# An antibody Fv against a DUF7660 family protein

The starting design is an antibody Fv whose light chain lies across the helices of a DUF7660 family protein from Pseudomonadota, while its heavy chain meets a helix end. Both chains reach the target's N-terminus. All structures and binding effects here come from computation, not experiment.

Target: MNKVNFEESIKHIESRDDFVGFVRALKNDLLLDPESWENPTLEEFLEALSSWTEDMDGYYKNNNLPMPTDIPWSRFAEILLASKYYE

Starting design: VH: QVQLQHSGGGLEQPGGSLRISCAASGFSRSGSLFSWVRQAPGKGLQWVSTINGGDVSTHYADSVRGRFTVSRDTSKNMVYLQMNSLRVEDTALYYCVKQTTDGDFWGQGTLVTVSS VL: DIQMTQSPATLSVSPGETVTLSCRASQSIFLLNAWYRHKAGQAPMILVSGGSNLASGAPARFSGSGYGTEFTLTITSLQSEDFAVYYCLQYYSDPDTFGQGTKVEVK

Predicted structure:
């Protein structure tokens, strides 16, 4: 069960089934390479999820991107991927 | 260097049991996902089972579920496949496979023959 | 179980040619596809995963493409070691399943 380029894969997410596939790949990444995760425990991951979601406005401002007004499956995937790394 | 060493294998009768094993060495990362893949004579590859790292999650192909049990001994870096209620169609070359962030690594395989 | 159907079953080609192998999934598997080369007498070798990611150690002449249900492997400038059987795999849903294989043989 092999490496996925997560940032690139988010561009393909359009459906619920795509999101399910993404989450399965993310789970396998934790199993294969826990050392690459800044937030490998459930407590750490949930803290990062809440903190990133609170702070994400800065990301859109800093990149001159419009503020999101919806949560498509791809946005949900972005938040989960950020939660792997965000401190 | 990364190595997967097979042991076990051989000839059994239908209804019999056999345990095959795989020793992993040379891996530098703590993640661990092991699979067994088999190839019957003249056939393609078939995924048989997977055992996930730190928990005890196991997964099986429908054709072996209830008859085969995958397990591991982390202190010895060993993965086992206990094959019970063997059938002629279980005759195959069995590979162990370790998934890592650097790629997947395959052993050379061990032959299991089930015949009367 | 998700079925993976490969085509063609056999391909007869000369060294140096470019070929494309196909794989169809019985339902969407997102990008969770891999390709393997299996030479007789050797363990299978992963070539591509995640739809298009070239595996570490795989030759650059291999490239993968696809999304959802349709996946391809392209081999440019076939080498002698490329005459082998190729398998696609899905790892979207348990159990993981291989296609039946495509044999690439010398003309």
């Amino acid at each position: 069960m092999n490496k996925v380029n997560f940032e690139e894969s988010i561009k393909h997410i359009e459906s619920r089934d795509d999101f399910v596939g993404f989450v399965r790949a993310l789970k396998n990444d934790l199993l294969l390479d826990p050392e690459s995760w800044e937030n490998p425990t459930l407590e750490e991951f949930l803290e990062a999820l809440s903190s990133w979601t609170e702070d994400m406005d800065g990301y859109y401002k800093n990149n001159n991107l419009p503020m999101p007004t919806d949560i498509p499956w791809s946005r949900f995937a972005e938040i989960l991927l950020a939660s792997k790394y965000y401190e | 260097q990364v190595q997967l060493q097979h042991s076990g294998g051989g000839l059994e009768q239908p209804g019999g049991s056999l345990r095959i094993s795989c020793a992993a060495s040379g891996f530098s990362r703590s993640g661990s996902l092991f699979s067994w893949v088999r190839q019957a004579p003249g056939k393609g590859l078939q995924w048989v089972s997977t055992i996930n790292g730190g928990d005890v999650s196991t997964h099986y192909a429908d054709s072996v579920r209830g008859r085969f049990t995958v397990s591991r001994d982390t202190s010895k870096n060993m993965v086992y496949l206990q094959m019970n209620s063997l059938r002629v169609e279980d005759t195959a070359l069995y590979y162990c496979v370790k998934q890592t962030t650097d790629g997947d690594f395959w052993g050379q395989g061990t032959l299991v023959t089930v015949s009367s | 179980d998700i079925q993976m159907t490969q085509s063609p079953a056999t391909l007869s080609v000369s060294p140096g040619e470019t070929v494309t192998l196909s794989c169809r999934a019985s339902q969407s598997i997102f990008l969770l596809n891999a390709w393997y080369r299996h030479k007789a007498g050797q363990a299978p070798m992963i070539l591509v995963s995640g739809g298009s990611n070239l595996a570490s150690g795989a030759p650059a002449r291999f490239s993968g493409s696809g999304y959802g249900t349709e996946f391809t492997l392209t081999i440019t400038s076939l080498q002698s070691e490329d005459f082998a059987v190729y398998y696609c795999l899905q790892y979207y849903s348990d159990p993981d399943t291989f296609g039946q294989g495509t044999k690439v043989e010398v003309k």

Numbering runs sequentially along each chain, not by an antibody scheme. Each mutant is made from the parent, the best design so far, and replaces it only by ranking higher.

## The heavy-chain loops and CDR-L3

Is it correct that a mutant with heavy-chain Ser30Arg and Leu33Tyr and light-chain Tyr91Leu outperforms the parent? No, it is predicted to underperform. In CDR-H1, Arg30 finds no steady partner, while Tyr33 adds target Leu31 to its contact with Leu32. Light-chain Leu91 keeps target Met1 and adds Asn2, but contacts with target His12 fade elsewhere. No single cause stands out.

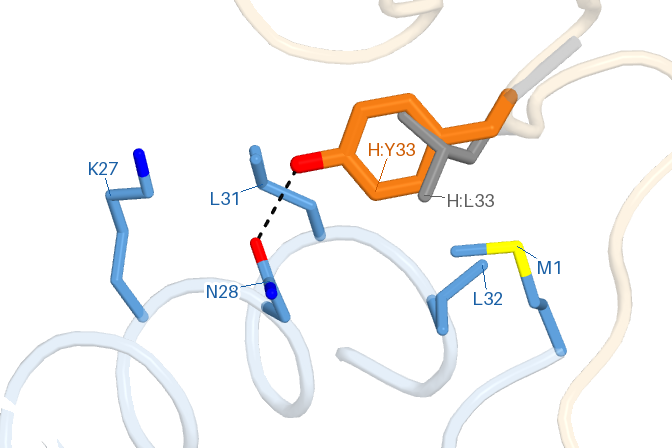
Heavy-chain Leu33Tyr near target Met1, Leu31 and Leu32, with the old side chain gray, the new one orange and target residues blue. Dashes in these pictures mark polar contacts in a single prediction; the text counts only contacts that most of the models share.

Suppose someone swaps in heavy-chain Gly31Ala and light-chain Tyr92Trp. Is that an upgrade? No, a predicted downgrade. Ala31 settles against target Pro34. In CDR-L3, Trp92 covers target Val20, Gly21 and Arg24 but loses tyrosine's hydrogen bond to the Asp17 backbone, which the extra surface may not repay.

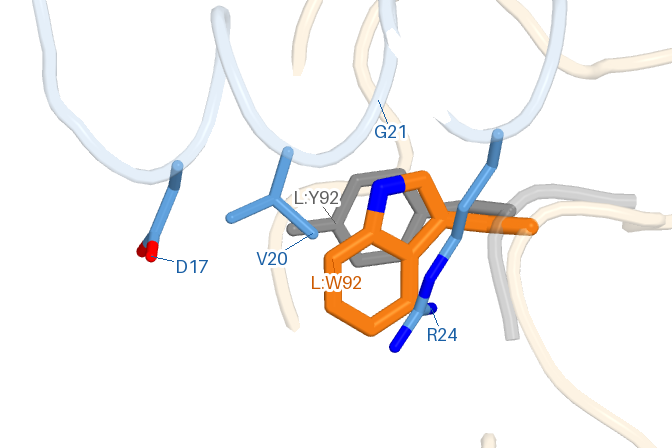
Light-chain Tyr92Trp beside target Asp17, Val20, Gly21 and Arg24.

Might heavy-chain Thr100Ser make this a weaker binder? Not weaker, just equivalent in the model. Threonine only grazes target Leu32, and serine grazes Leu32 and Asn2, so the lost methyl group seems to do little.

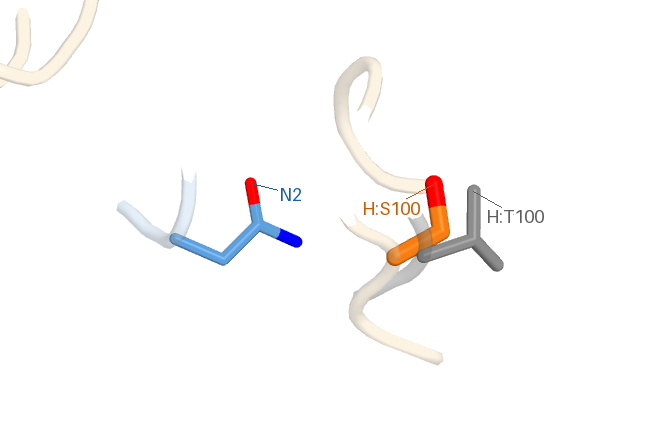
Heavy-chain Thr100Ser near target Asn2.

Does a mutant with heavy-chain Ser57Thr, Thr101Ala and Gly103Ile outperform the parent? Yes, it is predicted to, and it becomes the parent. Thr57 stays off the target, the smaller Ala101 still rests on target Leu32 and Asp33, and Ile103 brushes Met1. Heavy-chain Asp104 now hydrogen-bonds to the Met1 backbone, and light-chain Ile46 meets that residue too. CDR-H3 may seat the N-terminus better, though no one mutation can take the credit.

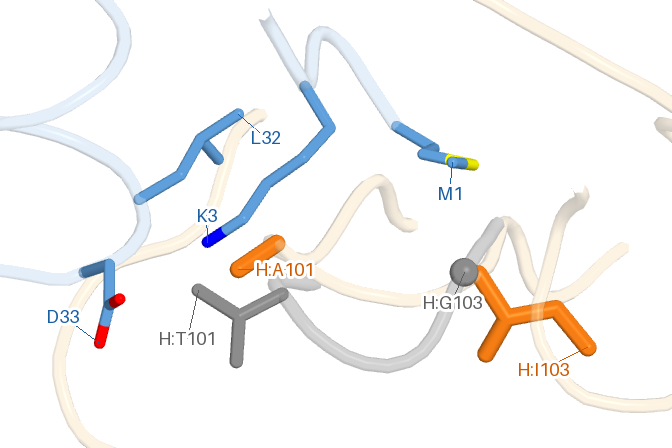
Heavy-chain Thr101Ala and Gly103Ile with target Met1, Lys3, Leu32 and Asp33.

## CDR-L1 and the neighboring loops

Would swapping in heavy-chain Thr100Ile and light-chain Phe30Ser and Ser93Gln be an upgrade? No, a large predicted downgrade. The Phe30 ring spans target Ser9, Ile13, Asp18, Gly21 and Phe22, whereas serine merely skims Asp18 and Gly21. Ile100 and Gln93 remain peripheral, so the emptied, partly hydrophobic patch is the likeliest cause.

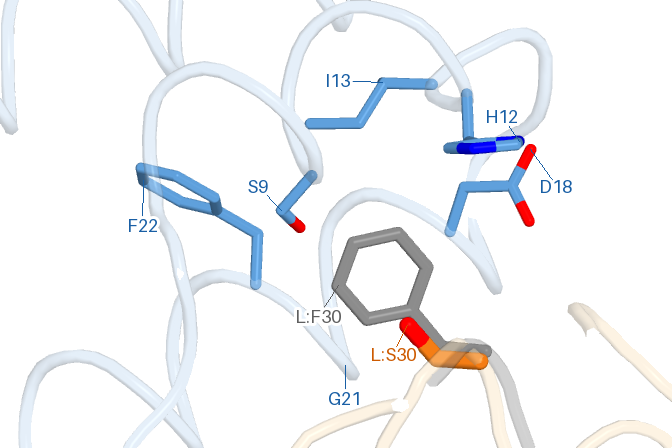
Light-chain Phe30Ser among target Ser9, His12, Ile13, Asp18, Gly21 and Phe22.

Might light-chain Phe30Arg and Tyr92Phe weaken binding? Yes, the mutant is predicted to be far weaker. It has no reliable docked arrangement, so its contacts are unknown. Arginine plausibly brings unwelcome charge toward target Ile13 and Phe22, and Phe92 lacks the hydroxyl for bonding to target Asp17.

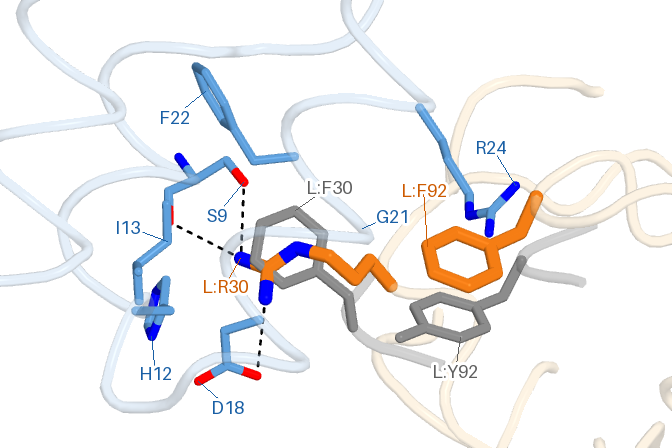
Light-chain Phe30Arg and Tyr92Phe with target Ile13, Gly21, Phe22 and Arg24.

Is it correct that heavy-chain Thr100Ser outperforms the current parent? No, computed performance is on par. Both side chains lightly touch target Met1, Asn2 and Leu32, again suggesting a tolerant position.

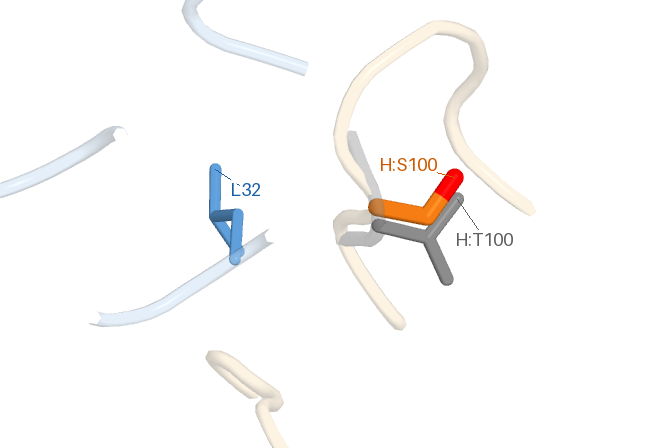
Heavy-chain Thr100Ser near target Leu32.

Suppose heavy-chain Gln99His and light-chain Leu31Val go in together. Is that an upgrade? Yes, a predicted upgrade, and both are carried forward. His99, like glutamine, makes only glancing contact. Light-chain position 31 trades target Ser9 for Val4, which light-chain Asn53 now touches too. Pairing two nonpolar valines may help, but neither mutation is tested alone.

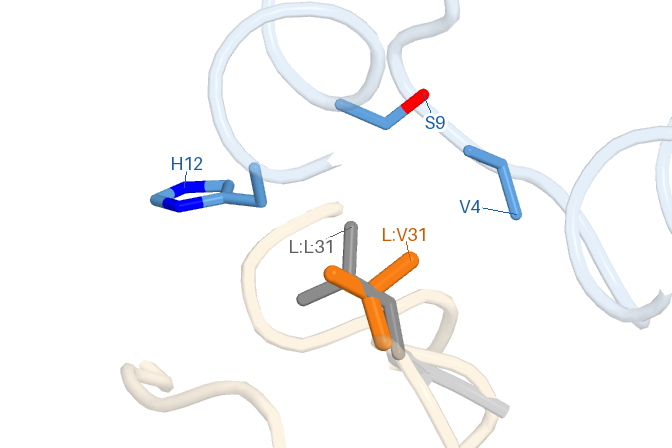
Light-chain Leu31Val with target Val4, Ser9 and His12.

Might heavy-chain Gly31Arg and light-chain Phe30Leu make a weaker binder? Yes, far weaker by prediction. The model cannot place this mutant with confidence. Leucine is hydrophobic but may not fill the patch around target Ile13 and Phe22 as a flat ring does. Arg31 could also crowd target Leu31 and Pro34.

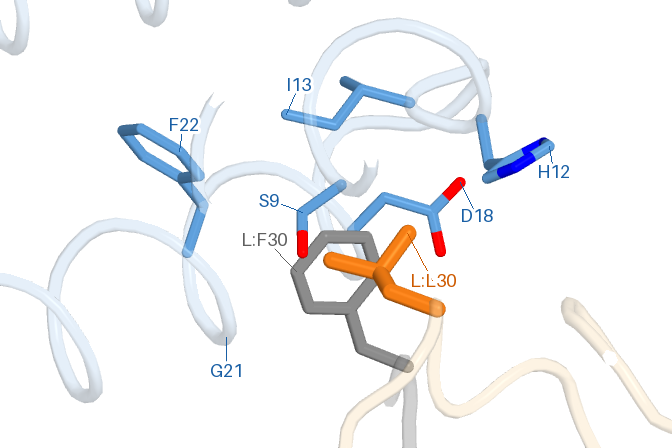
Light-chain Phe30Leu among target Ser9, His12, Ile13, Asp18, Gly21 and Phe22.

Does light-chain Leu32Trp outperform the parent? No, it is predicted to underperform by a wide margin. The leucine lies against target Gly21, where the lack of a side chain lets the binder approach the helix closely. Tryptophan alone is enough to leave the docking uncertain, probably because its ring does not fit.

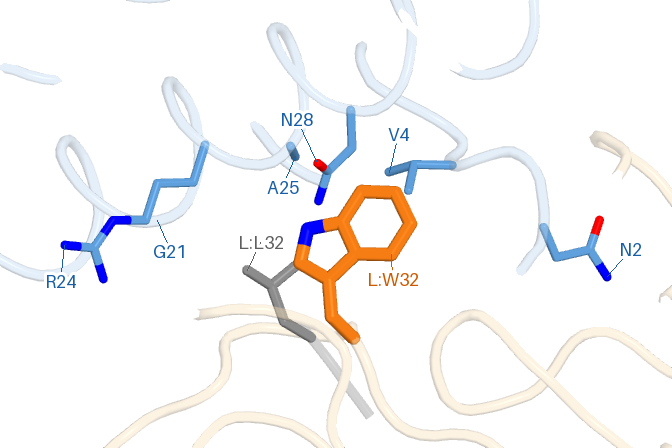
Light-chain Leu32Trp with target Val4, Gly21, Arg24 and Ala25.

## Around the helix end and Gly21

Would swapping in heavy-chain Arg29Lys and Thr100Met be an upgrade? No, more of a wash in the model. Arg29, which starts out salt-bridged to target Asp33, only brushes Glu35 in this parent, as does lysine. Met100 also stays at the fringe, so little is at stake.

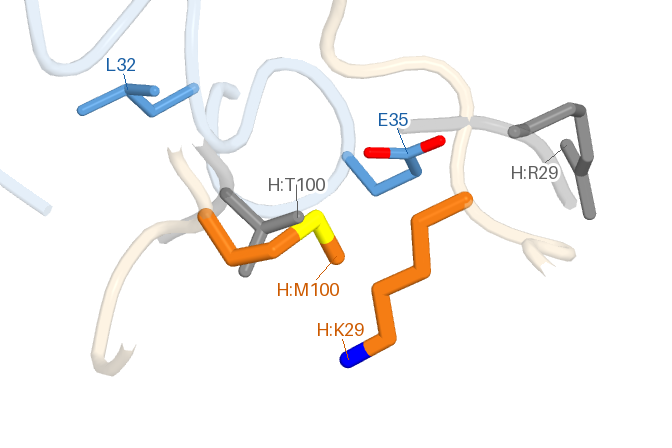
Heavy-chain Thr100Met and Arg29Lys near target Leu32 and Glu35.

Might heavy-chain Leu33Lys and Ile103Glu with light-chain Tyr92Thr weaken binding? Yes, a weaker binder is predicted. Lys33 touches target Leu31 but gives up the nonpolar contact with Leu32, while Glu103 still only grazes Met1. The short Thr92 keeps the backbone hydrogen bond to target Arg24 but loses Asp17 and Gly21. The losses on either chain could be responsible.

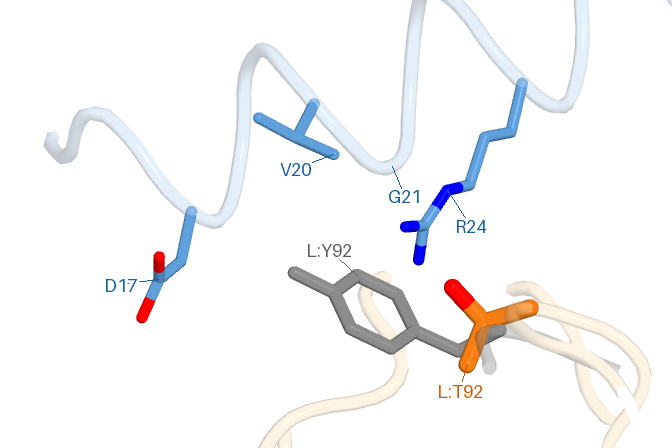
Light-chain Tyr92Thr beside target Asp17, Val20, Gly21 and Arg24.

Is it correct that heavy-chain Gly31Thr outperforms the parent? No, the two are predicted to be on par. Glycine skims target Leu31 and Pro34, and threonine skims Leu32. This edge apparently has room for a small side chain but offers no reward.

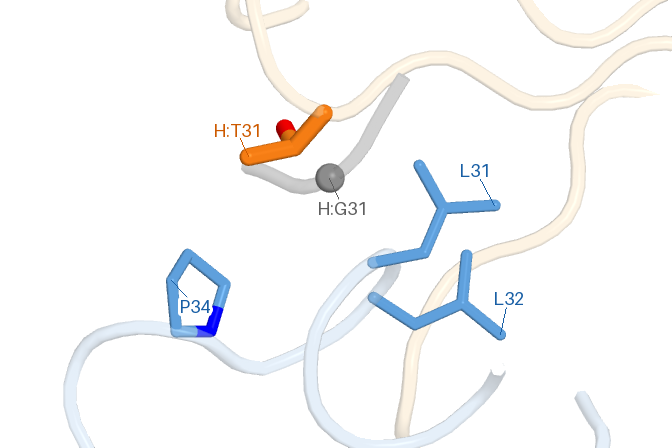
Heavy-chain Gly31Thr near target Leu31, Leu32 and Pro34.

Suppose someone introduces heavy-chain Ala101Asn with light-chain Leu32His and Ala55Trp. Is that an upgrade? No, a steep predicted downgrade. No trustworthy complex emerges. In the parent, Ala101 meets target Leu32 and Asp33, light-chain Leu32 meets target Gly21, and Ala55 meets target Met1. Added bulk or polarity at any of these sites could spoil the fit.

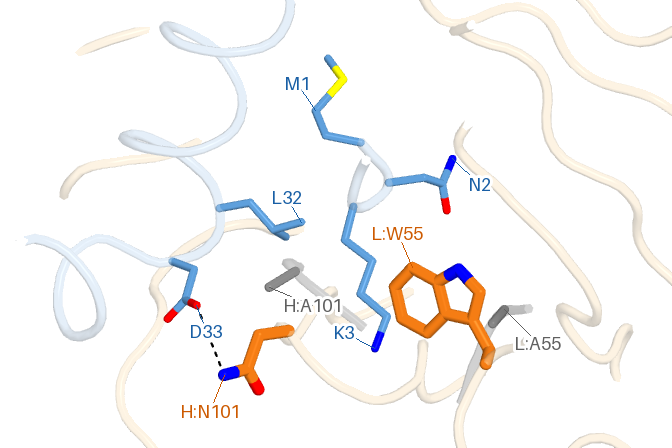
Heavy-chain Ala101Asn and light-chain Ala55Trp with target Met1, Asn2, Lys3, Leu32 and Asp33.

## The target's N-terminal segment

Might light-chain Asn53Val make this a weaker binder? Not weaker; it is predicted to be stronger, and becomes the parent. In CDR-L2, asparagine touches target Lys3 and Val4 and hydrogen-bonds to the Lys3 backbone. Valine gives up that bond but lies against Met1, Lys3, Val4 and Asn5. Broader nonpolar contact seems to be worth more here.

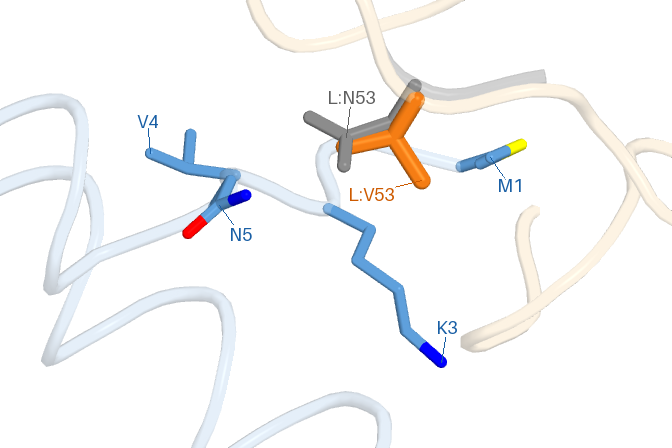
Light-chain Asn53Val along target Met1, Lys3, Val4 and Asn5.

Does a mutant with heavy-chain Asp102Glu and light-chain Val31Leu and Ser49Glu outperform the parent? No, it is predicted to fall far short. The longer Glu102 loses the salt bridge to target Lys3, and light-chain Leu31 leaves target Val4 for Ser9. Glu49, in the framework, adds hydrogen bonds to the target's Met1 and Asn2 backbone, but enclosing its charge may be costly. More hydrogen bonds do not guarantee a better design.

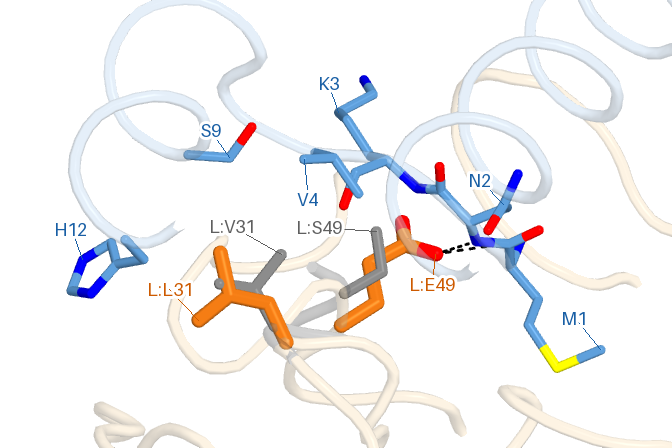
Light-chain Ser49Glu and Val31Leu with target Met1, Asn2, Lys3, Val4, Ser9 and His12.

## The whole interface

The best design carries heavy-chain Ser57Thr, Gln99His, Thr101Ala and Gly103Ile, with light-chain Leu31Val and Asn53Val. It is predicted to bind far better than the starting design, with a confidently modelled interface.

Final design: VH: QVQLQHSGGGLEQPGGSLRISCAASGFSRSGSLFSWVRQAPGKGLQWVSTINGGDVTTHYADSVRGRFTVSRDTSKNMVYLQMNSLRVEDTALYYCVKHTADIDFWGQGTLVTVSS VL: DIQMTQSPATLSVSPGETVTLSCRASQSIFVLNAWYRHKAGQAPMILVSGGSVLASGAPARFSGSGYGTEFTLTITSLQSEDFAVYYCLQYYSDPDTFGQGTKVEVK

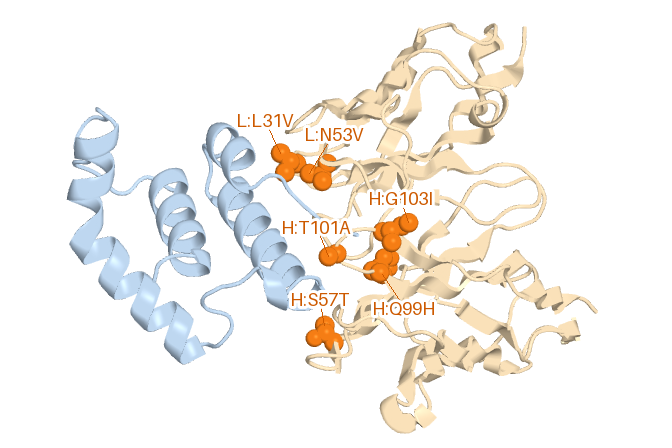
The final complex, with the target pale blue, the binder pale orange and side chains that differ from the start as orange spheres.

On the target's helices, the predictions favor light-chain Phe30 over the Ile13 and Phe22 patch, Leu32 against Gly21, and Tyr92 reaching the Asp17 backbone. Every mutant that replaces one of these ranks lower, though only Leu32Trp is tested alone.

Along the target's N-terminus, they favor compact nonpolar side chains, most clearly light-chain Val53 and probably Val31 and Ala55, with a small Ser49 beside them. Heavy-chain Asp102 pairs with target Lys3, and Asp104 bonds to the Met1 backbone. At the helix end, heavy-chain Leu33 and Ala101 supply nonpolar contact with target Leu32.

Heavy-chain position 100 tolerates serine or methionine, and position 31 tolerates threonine, without predicted gain. The changes to avoid appear to be removing the Phe30 ring, crowding target Gly21, and bringing bulk or charge into close nonpolar contacts.